Student: Which surface of the target does this antibody cover?

Tutor: A patch of strands and loops, mixing exposed hydrophobic and charged side chains, on a DUF1801 domain-containing protein from Thalassospira. All structures and binding effects here are computed, with no experimental test.

Student: These are the sequences, numbered sequentially along each chain, with HC for heavy and LC for light.

Target: MEVRGWIFELAATDPAIGKITETLKWGEPAWLTPSRSGTTIRADWKSKTAGQIAIYVNCQTDLIDRVRSHFEGILQCEGNRAIILPLDRPLPEGPVKTVLGWALTYHHDKRKR

Starting Fv: VH: QVQLVQSGAEVKKPGASVKVSCKASGYNFDDYAISWVRQAPGQGLEWMGVITDSGNKFYAQKLQGRVTMTTDTSTSTAYMELRSLRSDDTAVYYCARDNELGMDVWGQGTTVTVSS VL: DIQMTQSPSSLSASVGDRVTITCRASEDIIYLLSWYQQKPGKAPKLLIYAIDDLQTGVPSRFSGSGSGTDFTLTISSLQPEDFATYYCQQLLETSTFGQGTKLEIK

Folding the sequences together gives this model.
Amino acid sequence: MEVRGWIFELAATDPAIGKITETLKWGEPAWLTPSRSGTTIRADWKSKTAGQIAIYVNCQTDLIDRVRSHFEGILQCEGNRAIILPLDRPLPEGPVKTVLGWALTYHHDKRKR
Amino acid sequence: QVQLVQSGAEVKKPGASVKVSCKASGYNFDDYAISWVRQAPGQGLEWMGVITDSGNKFYAQKLQGRVTMTTDTSTSTAYMELRSLRSDDTAVYYCARDNELGMDVWGQGTTVTVSS
Amino acid sequence: DIQMTQSPSSLSASVGDRVTITCRASEDIIYLLSWYQQKPGKAPKLLIYAIDDLQTGVPSRFSGSGSGTDFTLTISSLQPEDFATYYCQQLLETSTFGQGTKLEIK
């Protein structure tokens, strides 16, 4: 719920993001930007790992590499597409919102002059 | 170096089942879904379904009830089983690595022939 | 299911021509559209994903455009190796392919 709220908050404050389409991708919540500003964000509960959620970005992006560089020791990453968030503690709002913002403007930032 | 290698050609009779394997190498198997696509002789591509990295399965409506997709993460292998085979199931069957935006790596294909 | 209709079903063109192939979805697929090339006896090859992003190793003469329900694959200067069948694919939740467009070189 908090992640969803942060996505809509970011879109409301940055006109480059525009409208958020909330849907399901393979049965999991997904957020897309019809404006093509960002890349798809998904959220999922790991079926074999209770007590955490994963935020997925497209594995074709460099976003997870960027998260590792910027948030070493703060955000846990898995593979080339996942950020793992334990639910037994408050979500780290600043770091998570920063990553969500990067995803929501991924293509916009890639095109900038 | 990313590679999907499928099991060999199969000849089956109507009513039988076929199970095609798809062994992945060169990447982290758990980061991607595997989609299955078939192509009847002289026809276009037909999406059959997907098994996700979390184990969820979504099948084309036409194939519901006849298809089962599974994975074995310890061997990085995906499987597709099609039951109650009919002559119109004769096709080349492909597995493909699915990155949610496209199928960027494909297996070589497995020819399944269903004949009486 | 979302239907994907390609146009034309086939076409002939000369080396150097600019070629366009269109794909129409029966409902809004946002940007979840990819294009594939398939040569006889071979597996399909991903050309373009997310409407207009070129897959690694694909020549820059290939490009994509469109939005919502209407999409176009363009080959800016046709080469002899571009003889193939081209498919669009929607990837919203489940997937469907267009029926294919066979490109023949004159």
């Amino acid at each position: 719920m908090e992640v969803r709220g942060w996505i809509f908050e970011l879109a409301a404050t940055d006109p480059a993001i525009g409208k958020i389409t909330e849907t399901l991708k393979w049965g999991e919540p997904a957020w897309l930007t019809p404006s093509r500003s960002g890349t798809t964000i998904r959220a999922d509960w790991k079926s074999k790992t209770a007590g955490q959620i994963a935020i997925y970005v497209n594995c074709q992006t460099d976003l997870i590499d960027r998260v590792r560089s910027h948030f070493e020791g703060i955000l846990q990453c898995e593979g080339n597409r996942a950020i793992i968030l334990p639910l037994d503690r408050p979500l780290p709002e600043g770091p998570v919102k920063t990553v969500l913002g990067w995803a929501l403007t991924y293509h916009h930032d890639k095109r900038k002059r | 170096q990313v590679q999907l290698v499928q099991s060999g050609a199969e000849v089956k009779k109507p009513g039988a089942s076929v199970k095609v394997s798809c062994k992945a190498s060169g990447y982290n198997f758990d980061d991607y879904a595997i989609s299955w696509v078939r192509q009847a002789p002289g026809q276009g591509l037909e999406w059959m379904g997907v098994i996700t990295d979390s184990g969820n399965k979504f099948y084309a409506q036409k194939l519901q009830g006849r298809v089962t997709m599974t994975t074995d993460t310890s061997t990085s292998t995906a499987y597709m089983e099609l039951r109650s085979l009919r002559s119109d199931d004769t096709a080349v069957y492909y597995c493909a690595r699915d990155n949610e935006l496209g199928m960027d790596v494909w297996g070589q294909g497995t020819t399944v022939t269903v004949s009486s | 299911d979302i239907q994907m209709t390609q146009s034309p079903s086939s076409l002939s063109a000369s080396v150097g021509d600019r070629v366009t192939i269109t794909c129409r979805a029966s409902e809004d697929i946002i940007y979840l559209l990819s294009w594939y090339q398939q040569k006889p006896g071979k597996a399909p090859k991903l050309l373009i994903y997310a409407i207009d992003d070129l897959q690694t190793g694909v020549p820059s003469r290939f490009s994509g455009s469109g939005s919502g329900t209407d999409f176009t694959l363009t080959i800016s200067s046709l080469q002899p190796e571009d003889f193939a069948t081209y498919y669009c694919q929607q990837l919203l939740e489940t997937s469907t392919f267009g029926q294919g467009t066979k490109l023949e070189i004159k």

What happens with leucine in place of LC Tyr31 and threonine in place of LC Ile51?

Tutor: Tyr31 lies against target Leu32, Thr33 and Arg36 and hydrogen-bonds to Thr40, while Ile51 only grazes Arg36. The design is predicted to bind more weakly and is dropped. It has no reliable pose; losing the ring may matter, but either substitution could be responsible.

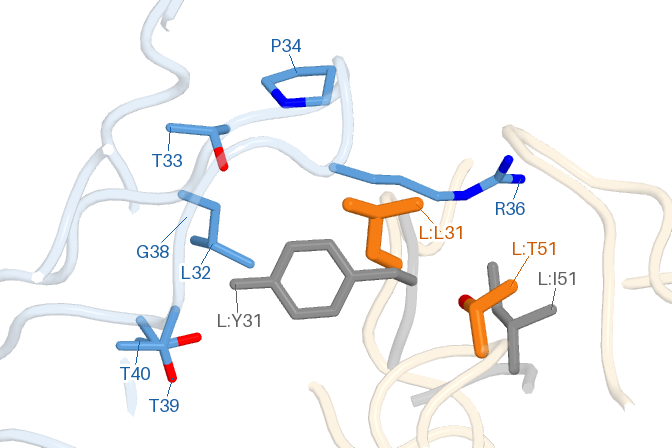
Leucine in place of LC Tyr31 and threonine in place of LC Ile51 near target Leu32, Arg36 and Thr40, with old side chains gray, new ones orange and target residues blue. Throughout, dashed lines are the polar contacts of just the one model drawn; some don't hold up in repeat predictions, and the text doesn't count them.

Student: And alanine in place of HC Thr52, in CDR-H2?

Tutor: Thr52 rests on target Trp26. Predicted binding is about the same, so the starting design stays. Alanine still reaches Trp26, suggesting that the hydroxyl is dispensable, while contacts elsewhere are both gained and lost.

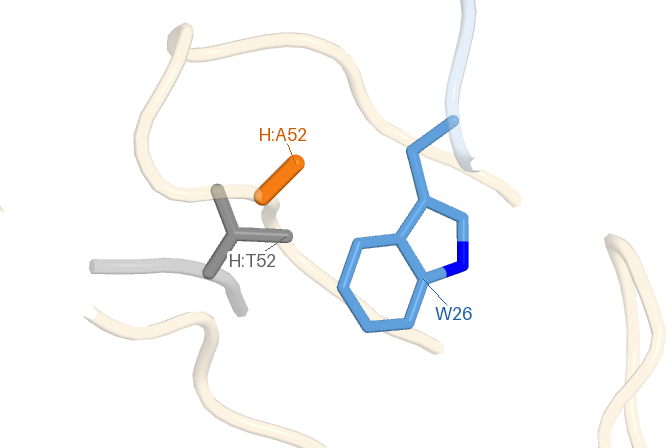
Alanine in place of HC Thr52, beside target Trp26.

Student: What about alanine in place of HC Gly102?

Tutor: This CDR-H3 glycine has no steady contact with the target. The substitution is a predicted gain, giving the best design so far. Alanine makes no steady contact either, though LC Glu93 gains a hydrogen bond to target Thr23. Perhaps restricting the flexible backbone steadies the loop.

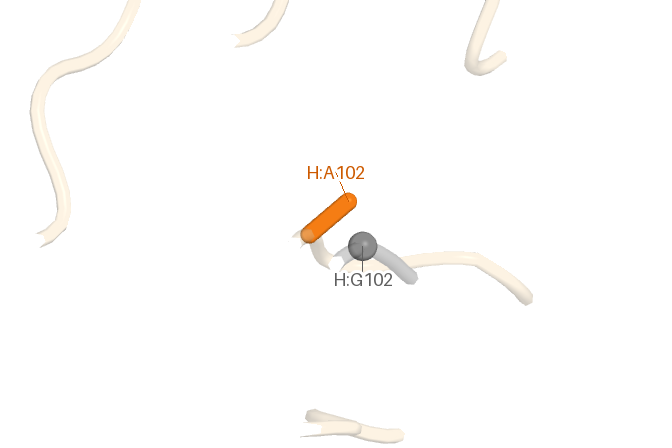
Alanine in place of HC Gly102, with no target residue close enough to draw.

Student: Building on that, asparagine in place of HC Ser54?

Tutor: Ser54 brushes target Glu28, Asp44 and Lys48. There is no real predicted change, and serine stays. Asparagine hydrogen-bonds to Glu28 and Asp44, but those bonds may merely replace ones to water.

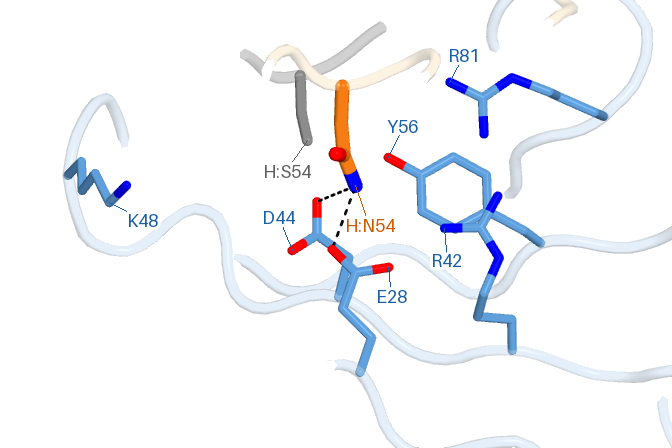
Asparagine in place of HC Ser54, near target Glu28, Asp44 and Lys48.

Student: How does phenylalanine in place of HC Tyr32 fare?

Tutor: Tyr32, in CDR-H1, sits against target Cys59. Removing its hydroxyl is predicted to be harmful, so the substitution is discarded. Phenylalanine keeps that contact, leaving the loss unexplained, though the site may prefer a ring with some polarity.

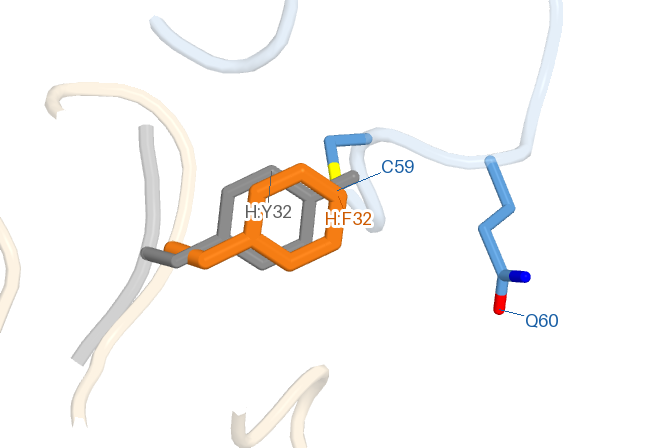
Phenylalanine in place of HC Tyr32, beside target Cys59 and Gln60.

Student: And histidine in place of HC Tyr32, with alanine in place of HC Asp30?

Tutor: Tyr32 touches target Cys59, and Asp30 only skims Arg81. This design is predicted to bind more tightly and becomes the best so far. Histidine stays on Cys59, while alanine has no steady contact. A smaller polar ring may suit the site, but the credit cannot be divided.

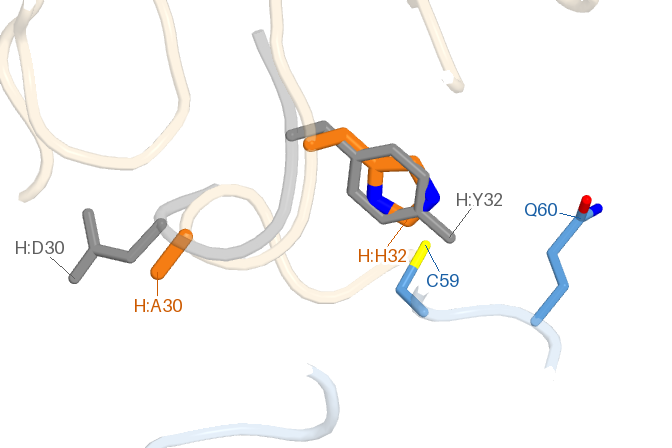
Histidine in place of HC Tyr32 and alanine in place of HC Asp30, with target Cys59 and Gln60.

Student: Suppose tyrosine returns in place of HC His32, with arginine in place of LC Tyr31?

Tutor: His32 contacts target Cys59, and Tyr31 leans on target Arg36. The predicted loss is large, and neither is kept. The pose becomes uncertain. Repulsion between the new arginine and Arg36 is plausible, although the histidine is lost too.

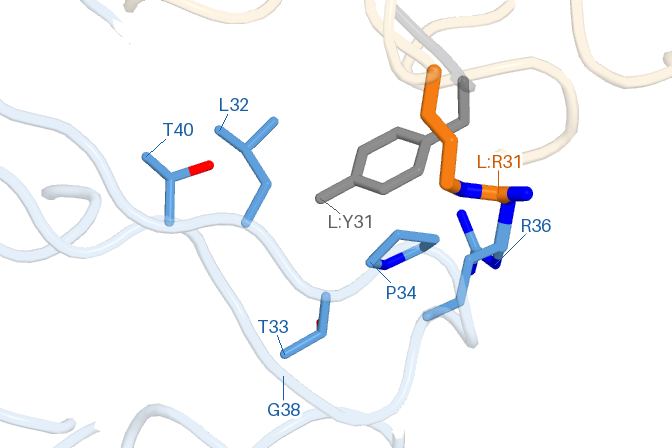
Arginine in place of LC Tyr31, near target Leu32, Pro34 and Arg36.

Student: What does leucine in place of LC Asp52 do?

Tutor: Asp52, in CDR-L2, forms a salt bridge with target Arg36. The design is predicted to bind far more weakly, so aspartate remains. Leucine touches Arg36 but cannot balance its charge, the likely cause. LC Glu93 also loses its backbone hydrogen bond with target Trp26.

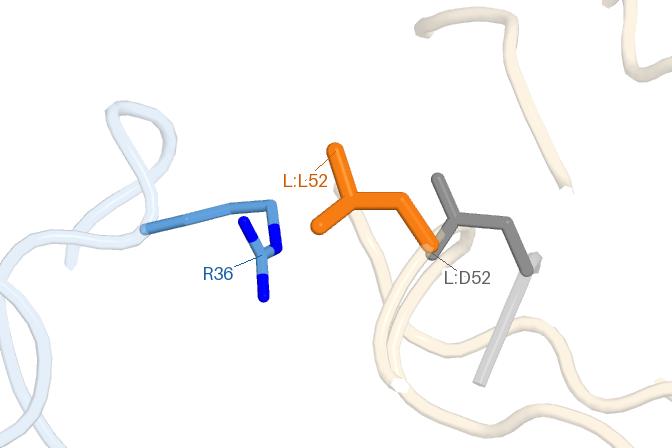
Leucine in place of LC Asp52, beside target Arg36.

Student: What about alanine in place of HC Thr52 again, now with serine in place of LC Leu91?

Tutor: Thr52 meets target Trp26, and the backbone of Leu91 hydrogen-bonds to target Lys25. The pair is predicted to be helpful and is carried forward. Both contacts survive, while the salt bridge to target Arg81 passes from HC Asp53 to HC Asp31. Smaller side chains may let the loops resettle. Alanine alone was neutral in an earlier background, but serine's own effect is unknown.

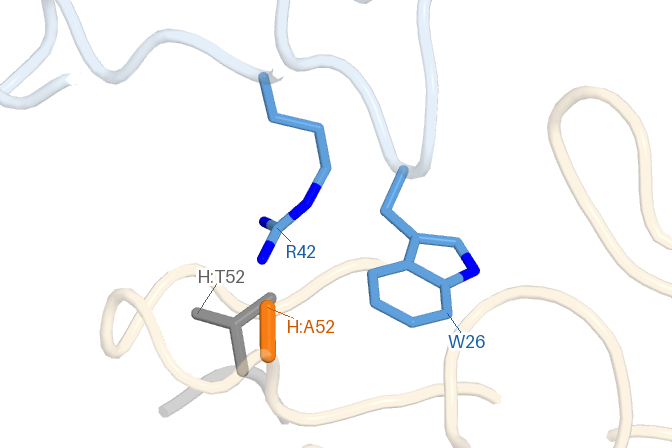
Alanine in place of HC Thr52, near target Trp26 and Arg42.

Student: And tyrosine in place of HC Phe58?

Tutor: Phe58 covers target Trp26 and Gly27. The substitution is predicted to be harmless but no better, and is not adopted. Tyrosine covers the same residues, so the ring probably does the work.

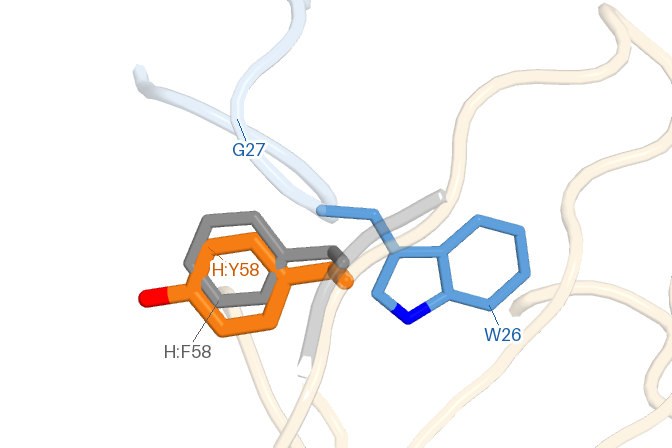
Tyrosine in place of HC Phe58, beside target Trp26 and Gly27.

Student: How about phenylalanine in place of LC Tyr31?

Tutor: Here Tyr31 lies against target Pro34 and Arg36. Predicted binding holds level, and tyrosine stays. Phenylalanine preserves both contacts, suggesting that the hydroxyl adds little.

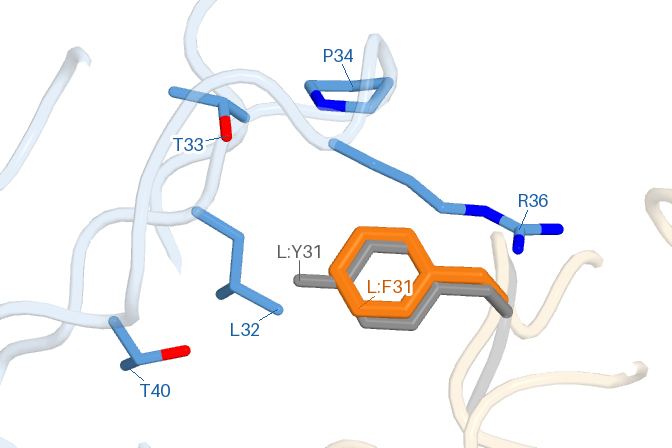
Phenylalanine in place of LC Tyr31, near target Pro34 and Arg36.

Student: What happens with tryptophan in place of HC Asp53?

Tutor: Asp53 now forms a salt bridge with target Arg42, and touches Arg81, bonding to it through the backbone. Tryptophan brings a predicted gain and joins the best design so far. It spreads across target Trp26, Arg42, Tyr56 and Arg81, while HC Glu100 picks up a salt bridge to Arg81. A broad ring suits both aromatic neighbors and arginine's flat, charged end, which probably outweighs the lost polar contacts.

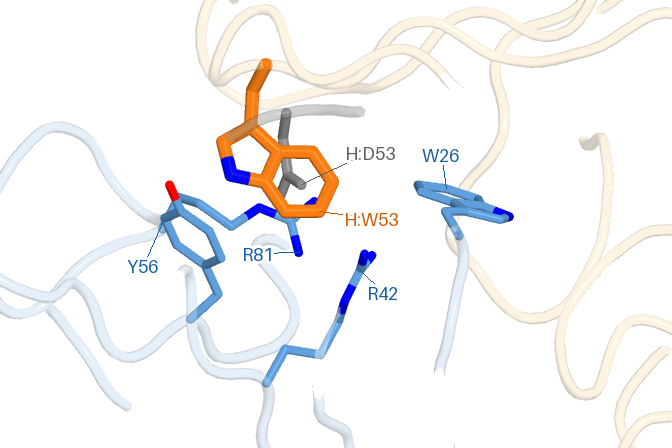
Tryptophan in place of HC Asp53, among target Trp26, Arg42, Tyr56 and Arg81.

Student: And methionine in place of LC Tyr31?

Tutor: Tyr31 still rests on target Arg36. This design is predicted to bind more weakly and is set aside. Methionine contacts target Leu32 instead. Since phenylalanine was tolerated, an aromatic face against Arg36 seems to matter more than hydrophobicity alone.

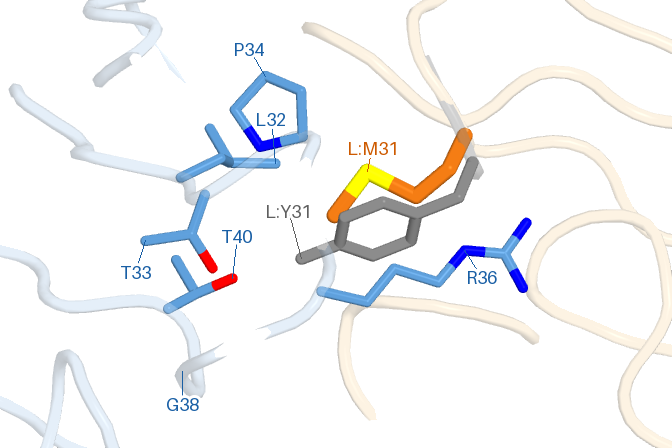
Methionine in place of LC Tyr31, near target Leu32 and Arg36.

Student: What of proline in place of HC Phe58, with tyrosine in place of LC Ile30?

Tutor: Phe58 spans target Trp26 and Gly27, and Ile30 touches target Thr21 and Pro34. Together they are a predicted loss, so both are left behind. Proline reaches only Trp26; tyrosine adds target Leu32, which LC Leu32 stops contacting. Proline may strain the backbone or tyrosine may crowd its neighbor, but the effects cannot be separated.

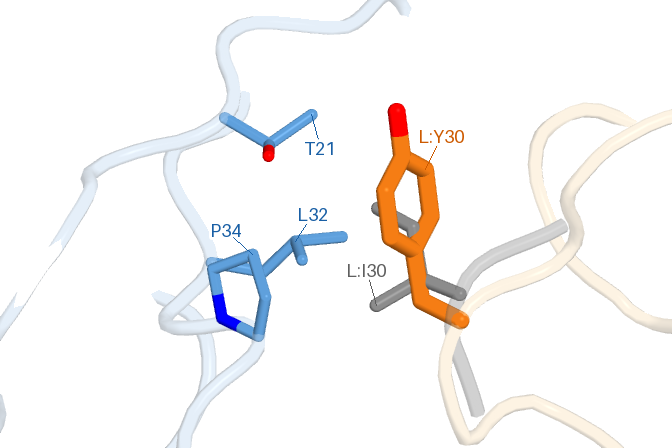
Tyrosine in place of LC Ile30, near target Thr21, Leu32 and Pro34.

Student: And isoleucine in place of HC Val50, with glycine in place of HC Ser54?

Tutor: Val50 sits against target Trp26, and Ser54 grazes target Asp44 and Tyr56. The combination is predicted to be harmful and is not kept. The contacts stay the same and offer no explanation; extra bulk by Trp26 or a looser loop are only guesses.

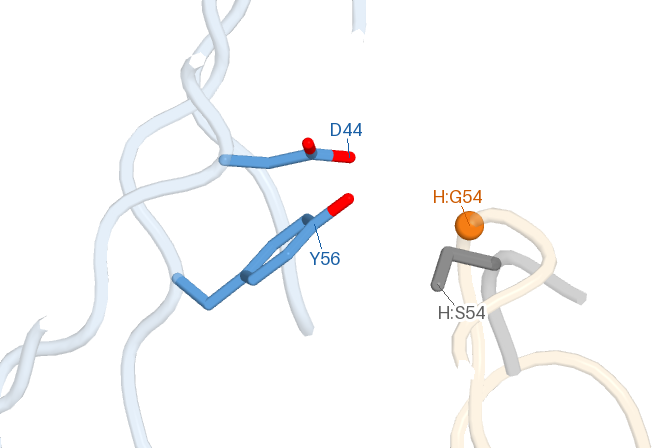
Glycine in place of HC Ser54, near target Asp44 and Tyr56.

Student: What about valine in place of LC Leu32?

Tutor: That leucine meets the target's own Leu32. Predicted binding barely moves, so it stays. The shorter valine hardly reaches its partner, but LC Ser91 gains a hydrogen bond to target Lys25, which may compensate.

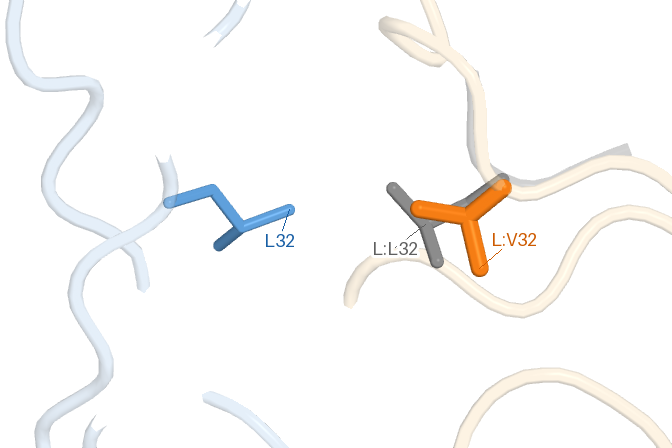
Valine in place of LC Leu32, opposite target Leu32.

Student: And methionine in place of LC Leu92?

Tutor: Leu92, in CDR-L3, lightly touches target Thr23 and Lys25. No appreciable change is predicted, and leucine is retained. Methionine merely brushes those residues and Thr21, so this position probably contributes little.

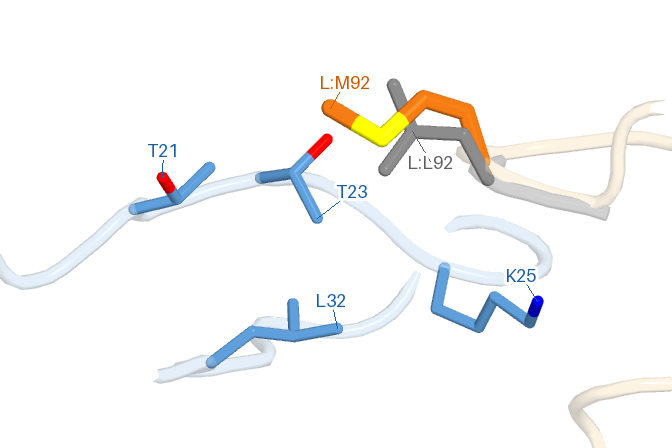
Methionine in place of LC Leu92, near target Thr21, Thr23 and Lys25.

Student: Which design is best overall?

Tutor: The one carrying HC Ala30, His32, Ala52, Trp53 and Ala102, with LC Ser91. Its modeled interface is confident, and it is predicted to bind far more tightly than the start.

Final Fv: VH: QVQLVQSGAEVKKPGASVKVSCKASGYNFADHAISWVRQAPGQGLEWMGVIAWSGNKFYAQKLQGRVTMTTDTSTSTAYMELRSLRSDDTAVYYCARDNELAMDVWGQGTTVTVSS VL: DIQMTQSPSSLSASVGDRVTITCRASEDIIYLLSWYQQKPGKAPKLLIYAIDDLQTGVPSRFSGSGSGTDFTLTISSLQPEDFATYYCQQSLETSTFGQGTKLEIK

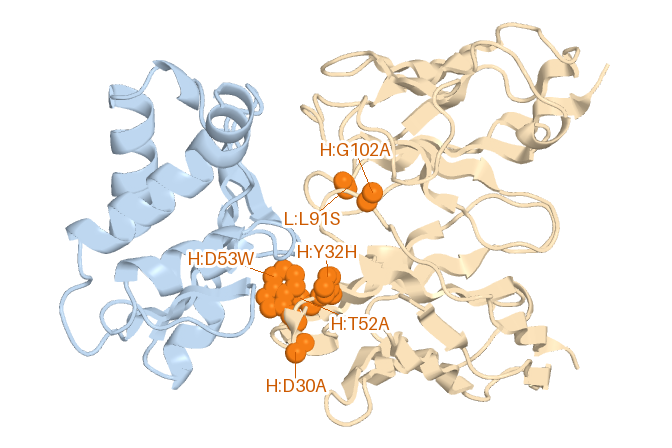
The final complex, with the target pale blue, the binder pale orange and side chains that differ from the start as orange spheres.

Student: So what does this target want from a binder?

Tutor: The predictions favor enclosing target Trp26, here with HC Ala33, Val50, Ala52, Trp53, Phe58, Asp98 and Glu100. They favor a large aromatic at HC 53, reaching target Arg42, Tyr56 and Arg81, with HC Glu100 pairing with both arginines. At HC 58, phenylalanine and tyrosine serve equally.

Target Arg36 is the other anchor. It is best met by an acid at LC 52, accompanied by LC Asp53, and an aromatic ring at LC 31. Beside target Cys59, a ring with a polar group is preferred at HC 32, and away from the interface alanine outdoes glycine at HC 102.

The predictions argue against leucine at LC 52, a nonaromatic residue at LC 31 and phenylalanine at HC 32. Extra hydrogen bonds at the rim, as at HC 54, need not bring a predicted gain.